Mutations in a nanobody modelled against a SAM-dependent methyltransferase

The starting design was a 116-residue nanobody that sat against a largely hydrophobic face of its target, a SAM-dependent MTase RsmB/NOP-type domain-containing protein from a marine sediment metagenome. All structures and binding outcomes here came from computation, and none was measured.

Target sequence (possibly a single domain): MLKSGLLSLKSGGKLLYCTCSIAPEENELVVNEILKKMENYSIIEIFKDFGVPGLNNVFGIDLIEDLKLSQRLYPHIHDTIGFYFCLIKKLN

Starting nanobody: QVQLVESGGGLVQPGGRLRLSCAASGFTGSIDLMQWYRQSPGTERELVAAIILMLDPIDYGDSVKGRFTISRDNAKTTVYLEMNSLKPEDTATYYCSAVHGYNEYWGRGTQVTVSS

A model of the two together, with the target as the first chain:
Amino acid sequence: MLKSGLLSLKSGGKLLYCTCSIAPEENELVVNEILKKMENYSIIEIFKDFGVPGLNNVFGIDLIEDLKLSQRLYPHIHDTIGFYFCLIKKLN
Amino acid sequence: QVQLVESGGGLVQPGGRLRLSCAASGFTGSIDLMQWYRQSPGTERELVAAIILMLDPIDYGDSVKGRFTISRDNAKTTVYLEMNSLKPEDTATYYCSAVHGYNEYWGRGTQVTVSS
Repeated sequence: MLKSGLLSLKSGGKLLYCTCSIAPEENELVVNEILKKMENYSIIEIFKDFGVPGLNNVFGIDLIEDLKLSQRLYPHIHDTIGFYFCLIKKLN
Repeated sequence: QVQLVESGGGLVQPGGRLRLSCAASGFTGSIDLMQWYRQSPGTERELVAAIILMLDPIDYGDSVKGRFTISRDNAKTTVYLEMNSLKPEDTATYYCSAVHGYNEYWGRGTQVTVSS
């Protein structure tokens, strides 16, 4: 689903990958596995002053550097049920 | 037909105020991310304000923080931008943008001109 959404974007188009999970297996690892094979996309920070940066290292393995521009809301910090946001832009 | 329609632009004096509206129609389900951008001739579009409609996180561009407020109606189909203490530097075409799932939508823009 994420991969087909990215392939369907027009040049300069954006898509939001969003989940109600704090598990990296549903979040950063999903985005990493897709974007490491695709060169024409970048991650864009949605909000500068809210949440915490996404993970760019999981189980001791370095992920794509840009995953730190994705964002997390944690229940114990942000009074929410936990969310992950990753805004992705097709470059050309 | 998916549409975003901006309204509320106009000419105001420095120090004035305006309220912009962005009405969303033709979507199925809720809109995930709504943003206001602005662009003056010869510049790139600048993010002004953003809201995720189901969650309440809101942020602003540095140049408008403290002066502009983004909000939504209860039905979450209209997003507003309240602009206070307007400056000539705020003169621009203001665009509403929505990212809903894997699609991005834009309105046609509304002109705001701040001049004496």

Residues are numbered sequentially along each chain, without an antibody numbering scheme. CDR1 reached target I46, while CDR2 lay against target F47, F50, F83 and F85. CDR3 covered the target's K14–L16 strand and the helix around G5. Each variant was compared with the parent sequence, meaning the best design up to that point.

The first variant, E104G, removed a CDR3 glutamate that formed a salt bridge with target K14. Predicted affinity fell, and no reliable pose emerged. Glycine offers neither charge nor side-chain packing, so the pairing with the lysine probably helped anchor the loop.

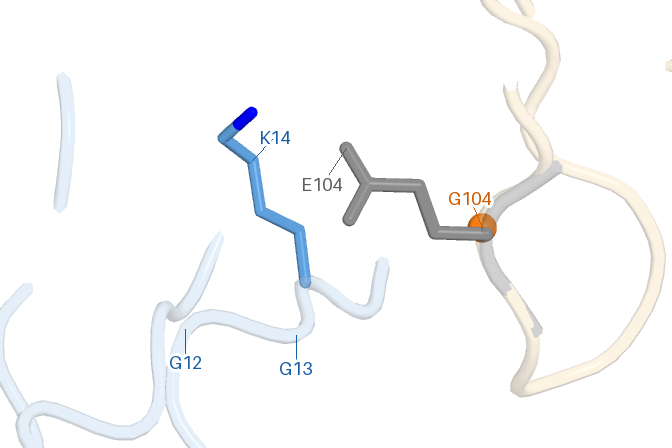
E104G near target G12, G13 and K14, with the old side chain in gray, the new residue in orange and target residues in blue. Only one of the repeated predictions is pictured each time, with dashes for its possible hydrogen bonds; the text goes by what most predictions agree on, which may be fewer bonds.

I52L and Y102L were made together. I52 had rested on target F85, and Y102 on target L2, G5 and L15. Predicted affinity stayed about level, and the parent sequence was retained. L52 added target L16 and F50, whereas L102 kept only G5, so gains and losses may have offset each other.

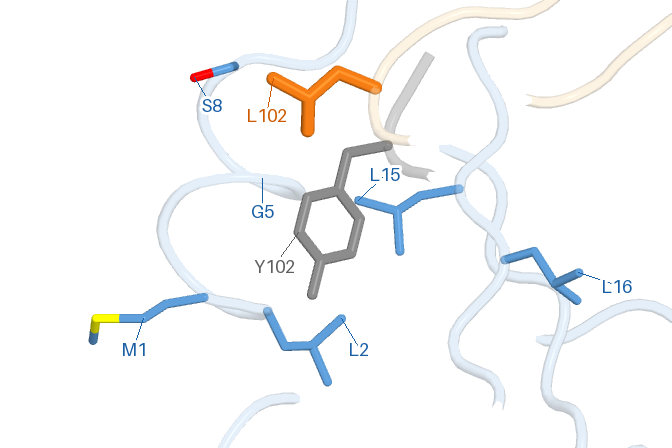
Y102L beside target L2, G5, S8 and L15.

L33W enlarged the CDR1 leucine that lay against target I46. This variant was expected to be a weaker binder and could not be placed with confidence. The indole ring may have been too large for the space.

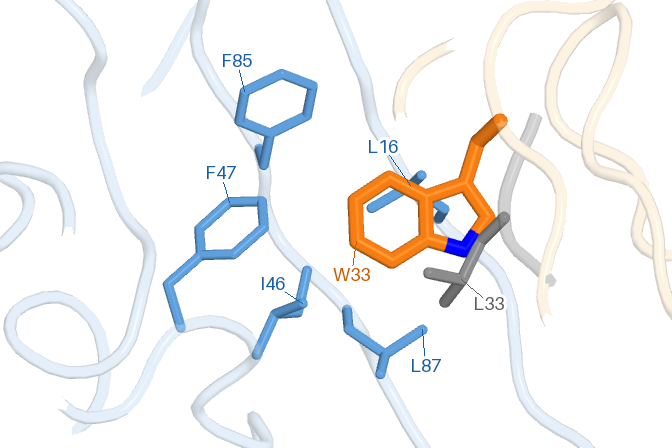
L33W among target L16, I46, F47 and L87.

I51V altered a residue with no consistent target contact, and G101Y a glycine that grazed target L15 and L16. The pair was expected to leave affinity essentially unchanged and was not kept. Y101 formed a backbone-to-backbone hydrogen bond with target L16, an interaction that does not use the ring.

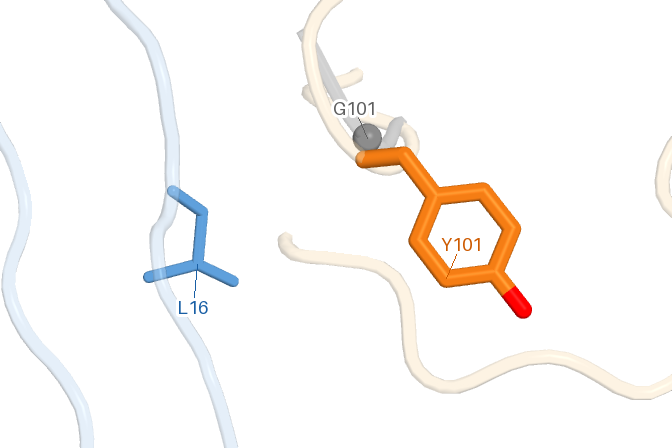
G101Y beside target L16.

The next variant combined L55I, at a leucine contacting target F83 and F85, with I58T, at a residue without a stable partner. It was predicted to bind about as well as the parent sequence, which stayed in place. I55 held only target F83 and T58 brushed target F50, while binder D32 reached target L16.

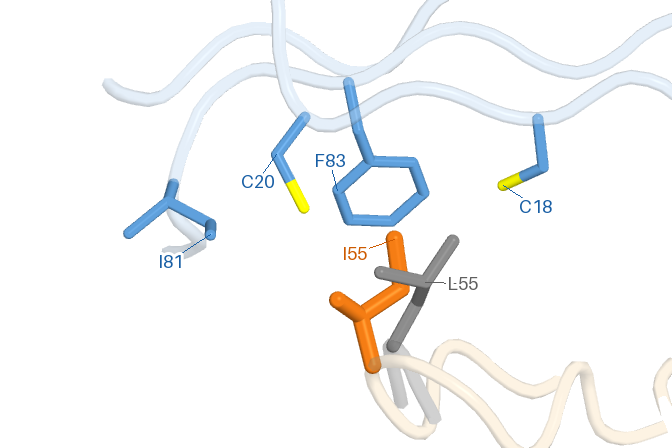
L55I with target C18, C20, I81 and F83.

L33T placed a small polar residue where leucine had met target I46. The mutation was expected to reduce affinity, and its pose was uncertain. Together with the tryptophan result, this suggested a preference for a medium-sized hydrophobic side chain.

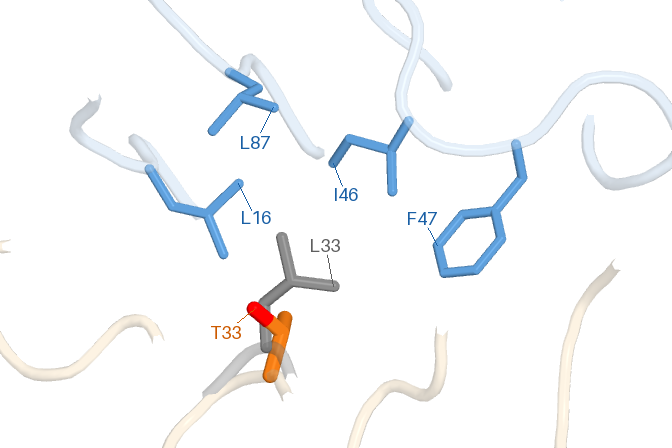
L33T near target L16, I46, F47 and L87.

I51Y, at a position lacking a steady contact, was paired with Y102E, which replaced the ring lying on target L2, G5 and L15. The variant was predicted to bind worse and gave no dependable complex. A carboxylate would suit that nonpolar patch poorly, although tyrosine at 51 could also have disturbed CDR2.

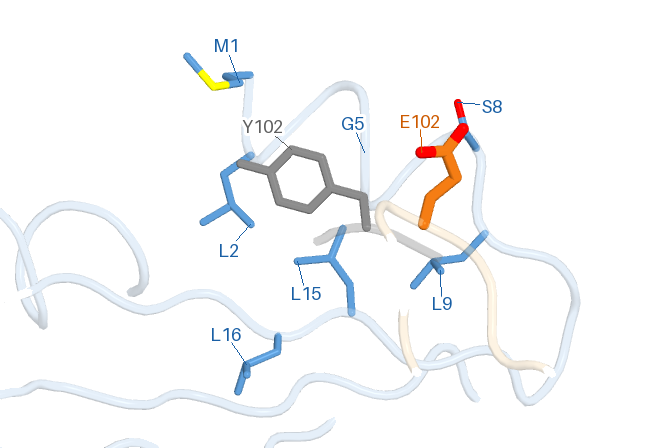
Y102E facing target L2, G5, L9 and L15.

D59N and G101R followed. D59 had contacted target F47 and hydrogen-bonded to the backbone of target D49, despite their like charges, while G101 skimmed target L15 and L16. Predicted affinity dropped, leaving the binding mode unresolved. Any relief of repulsion was apparently outweighed, perhaps by placing arginine beside leucines.

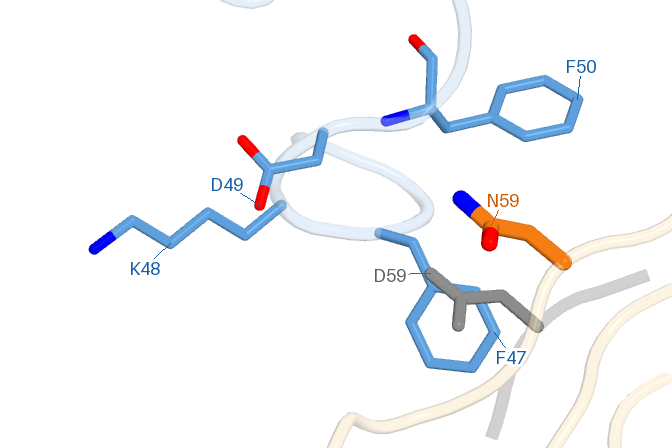
D59N beside target F47, K48, D49 and F50.

V99L and Y102L both changed CDR3, where V99 had touched target K14, L16 and L87, and Y102 target L2, G5 and L15. The pair was expected to enhance affinity, and this variant became the parent sequence. L99 retained only target K14, while L102 settled against target G5, L9 and L15. Leucine may have fitted better between helix and strand, but neither mutation was tested alone.

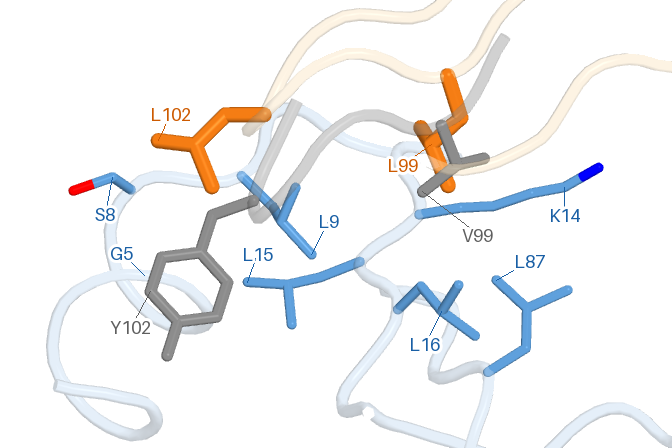
V99L and Y102L with target G5, L9, K14, L15 and L16.

I52H changed an isoleucine that now lay among target L16, F47 and F85. Predicted affinity fell sharply, and no convincing pose remained. Burying a polar imidazole among these hydrophobic side chains was probably costly.

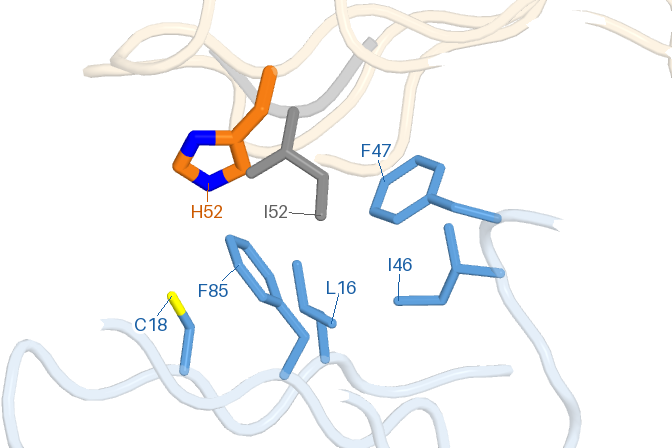
I52H among target L16, I46, F47 and F85.

L55F replaced a leucine touching target F83, and D56Y an aspartate with no regular partner. Little change in affinity was predicted, so neither was carried forward. F55 reached target C18 and C20 as well as F83, while Y56 stayed unengaged. Wider contact did not evidently mean a better fit.

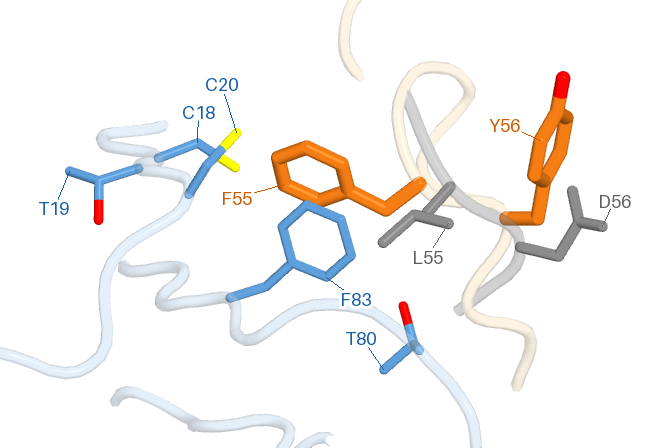
L55F and D56Y near target C18, C20, T80 and F83.

M54I exchanged a CDR2 methionine that rested on target F83. The variant was expected to be a much stronger binder and became the parent sequence. I54 contacted target C18 and F83, binder I52 gained target I46 and F50, and binder P57 regained target F50. The stiffer, β-branched side chain may have steadied the loop and seated its neighbours more closely.

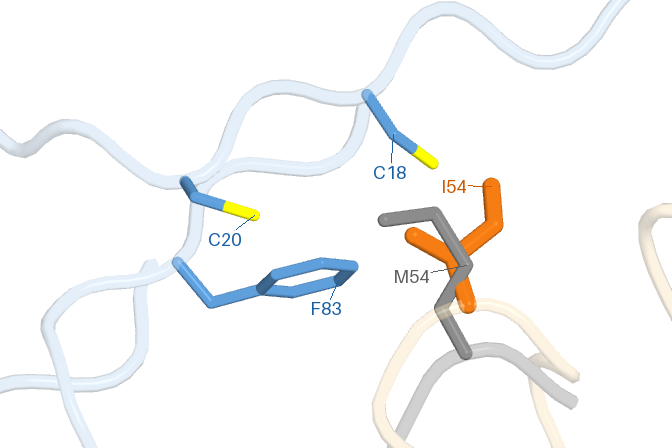
M54I with target C18, C20 and F83.

L99V restored valine where leucine contacted target K14, and H100Q changed a neighbour without a lasting contact. The variant was predicted to bind far worse, with no trustworthy placement. This was consistent with a role for L99, although H100 might have supported the shape of CDR3.

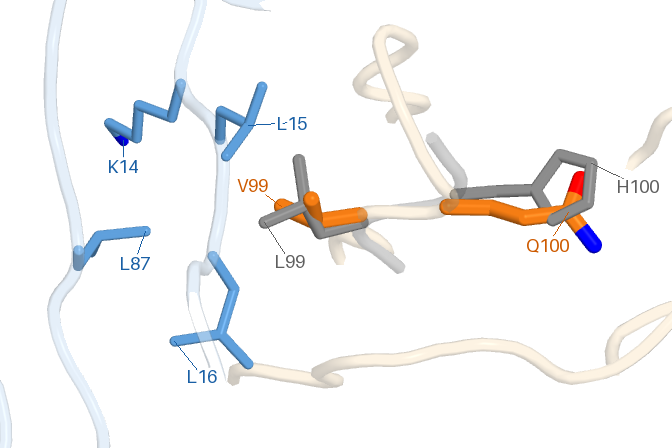
L99V and H100Q near target K14, L15, L16 and L87.

P57Y replaced a proline nestled against target F50, L73 and F83, while N103V altered a residue with no steady partner. Predicted affinity declined steeply, and the pose became uncertain. Tyrosine could have crowded the site or loosened CDR2, but an effect of V103 could not be excluded.

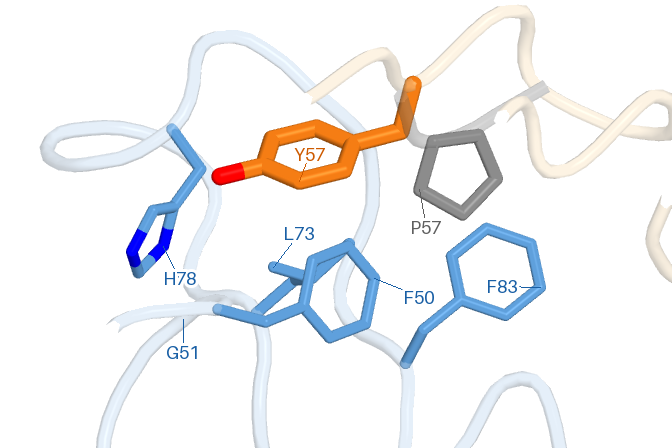
P57Y among target F50, L73, H78 and F83.

I52L was then combined with L102Y. I52 had contacted target L16, I46, F50, F83 and F85, and L102 target G5, S8, L9 and L15. The pair was expected to reduce affinity greatly. L52 kept only target F85, Y102 kept G5 and L15, and binder I54 lost target C18. Both patches appeared to loosen, although I52L had earlier been tolerated in a different combination.

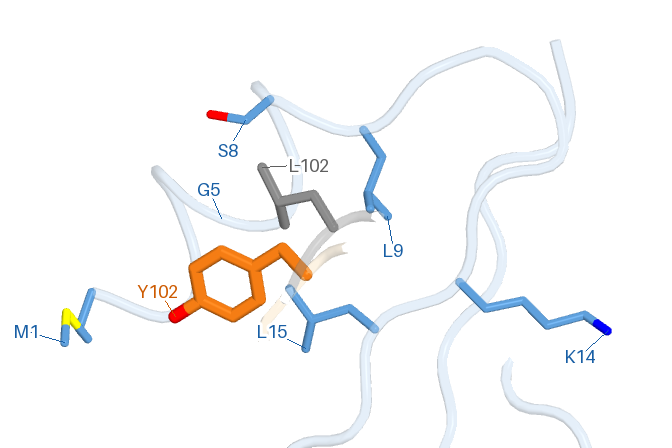
L102Y beside target G5, S8, L9 and L15.

A50G removed a methyl group that touched target F47, and L55I reshaped a leucine then lying on target C20, I81 and F83. Predicted affinity rose substantially, making this variant the parent sequence. The pose shifted, with G50 only grazing target I46 and F47, and I55 meeting target F83 and F85. Binder Q35 formed hydrogen bonds to the backbone of target E45 and I46, and binder L33 gained target L87, although I52 lost some partners. Glycine may have made room for this arrangement, but its contribution was not separated from that of I55.

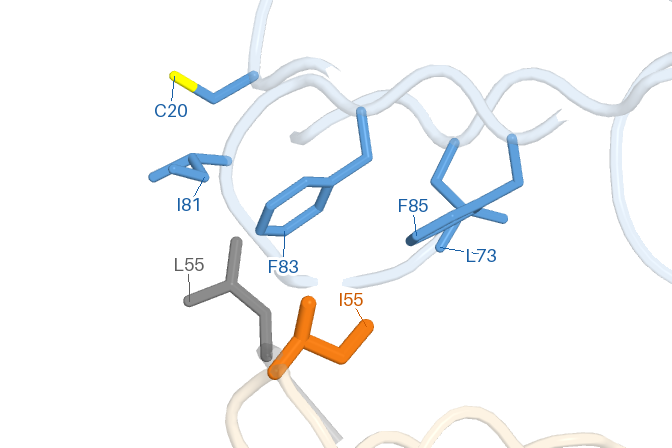
L55I with target C20, I81, F83 and F85.

L33F and D59P changed a leucine resting on target I46 and L87 and an aspartate that now scarcely reached target F50. The result was expected to be a much weaker binder. F33 added target L16 and P59 contacted target F50 and L73, but binder Y37 lost its hydrogen bond to target K14, and binder L47 and I58 lost target F47 and F50, respectively. The new packing seemingly came at the expense of existing contacts.

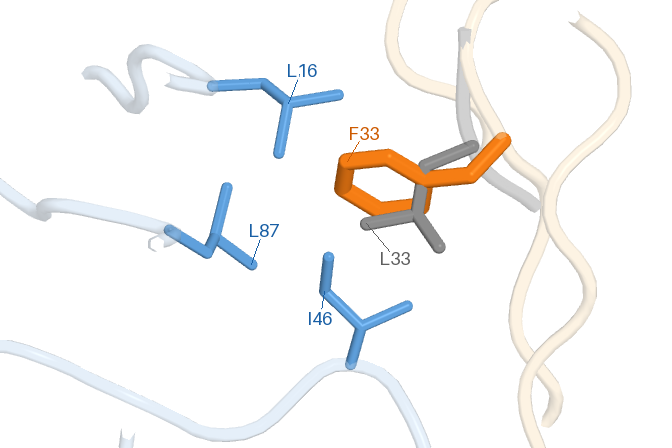
L33F among target L16, I46 and L87.

D59T changed that same aspartate, with its slight contact to target F50, on its own. The variant was predicted to bind worse. T59 found no stable partner, and binder I58 lost target T80. These contacts did not fully explain the decline, though aspartate may have helped position its neighbour.

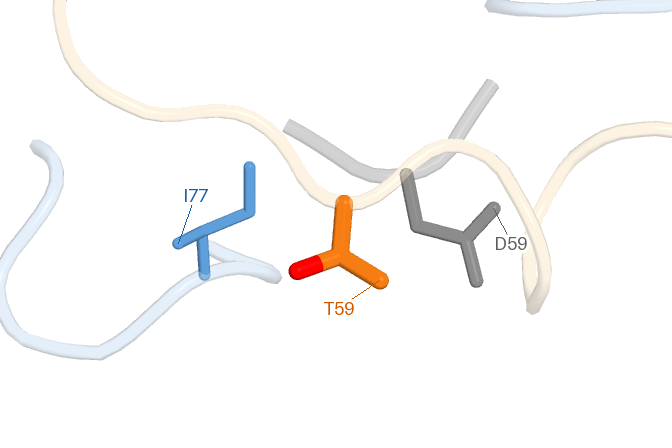
D59T near target I77.

The best design overall carried A50G, M54I, L55I, V99L and Y102L. It had a confidently modelled interface and was predicted to bind far better than the starting nanobody.

Final nanobody: QVQLVESGGGLVQPGGRLRLSCAASGFTGSIDLMQWYRQSPGTERELVAGIILIIDPIDYGDSVKGRFTISRDNAKTTVYLEMNSLKPEDTATYYCSALHGLNEYWGRGTQVTVSS

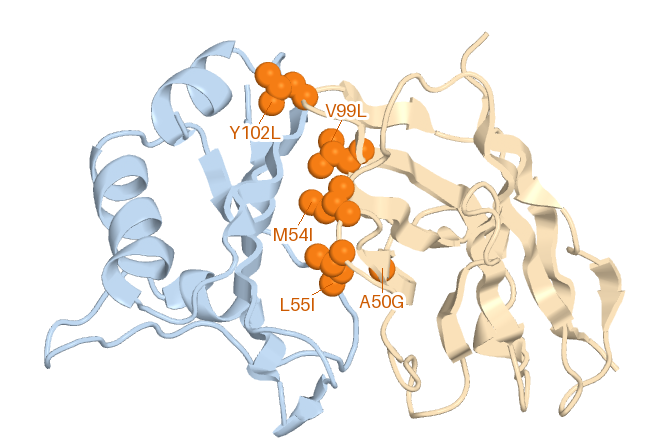
The final complex, with the target in pale blue, the binder in pale orange and side chains that differ from the start as orange spheres.

The predictions favored compact aliphatic side chains against this target's hydrophobic face. Binder L33 covered target I46 and L87, I52 and I55 met the target's F47, F83 and F85 cluster, and L99 and L102 engaged the target's K14–L16 strand and L9. Binder L47, I58 and Y60 extended the packing along the target loop containing F47 and F50. Isoleucine was favored at 54, although it made no steady contact in the final pose, and glycine at 50 was favored in combination with I55.

The preferred polar anchors were binder E104 and Y37 at target K14, and binder Q35 at the backbone of target E45 and I46. The predictions argued against removing the charge at 104, introducing histidine at 52, or making position 33 much larger or polar. Every variant that replaced binder D59 was also predicted to bind worse, and new aromatic rings never accompanied a predicted gain, even when they reached more of the target.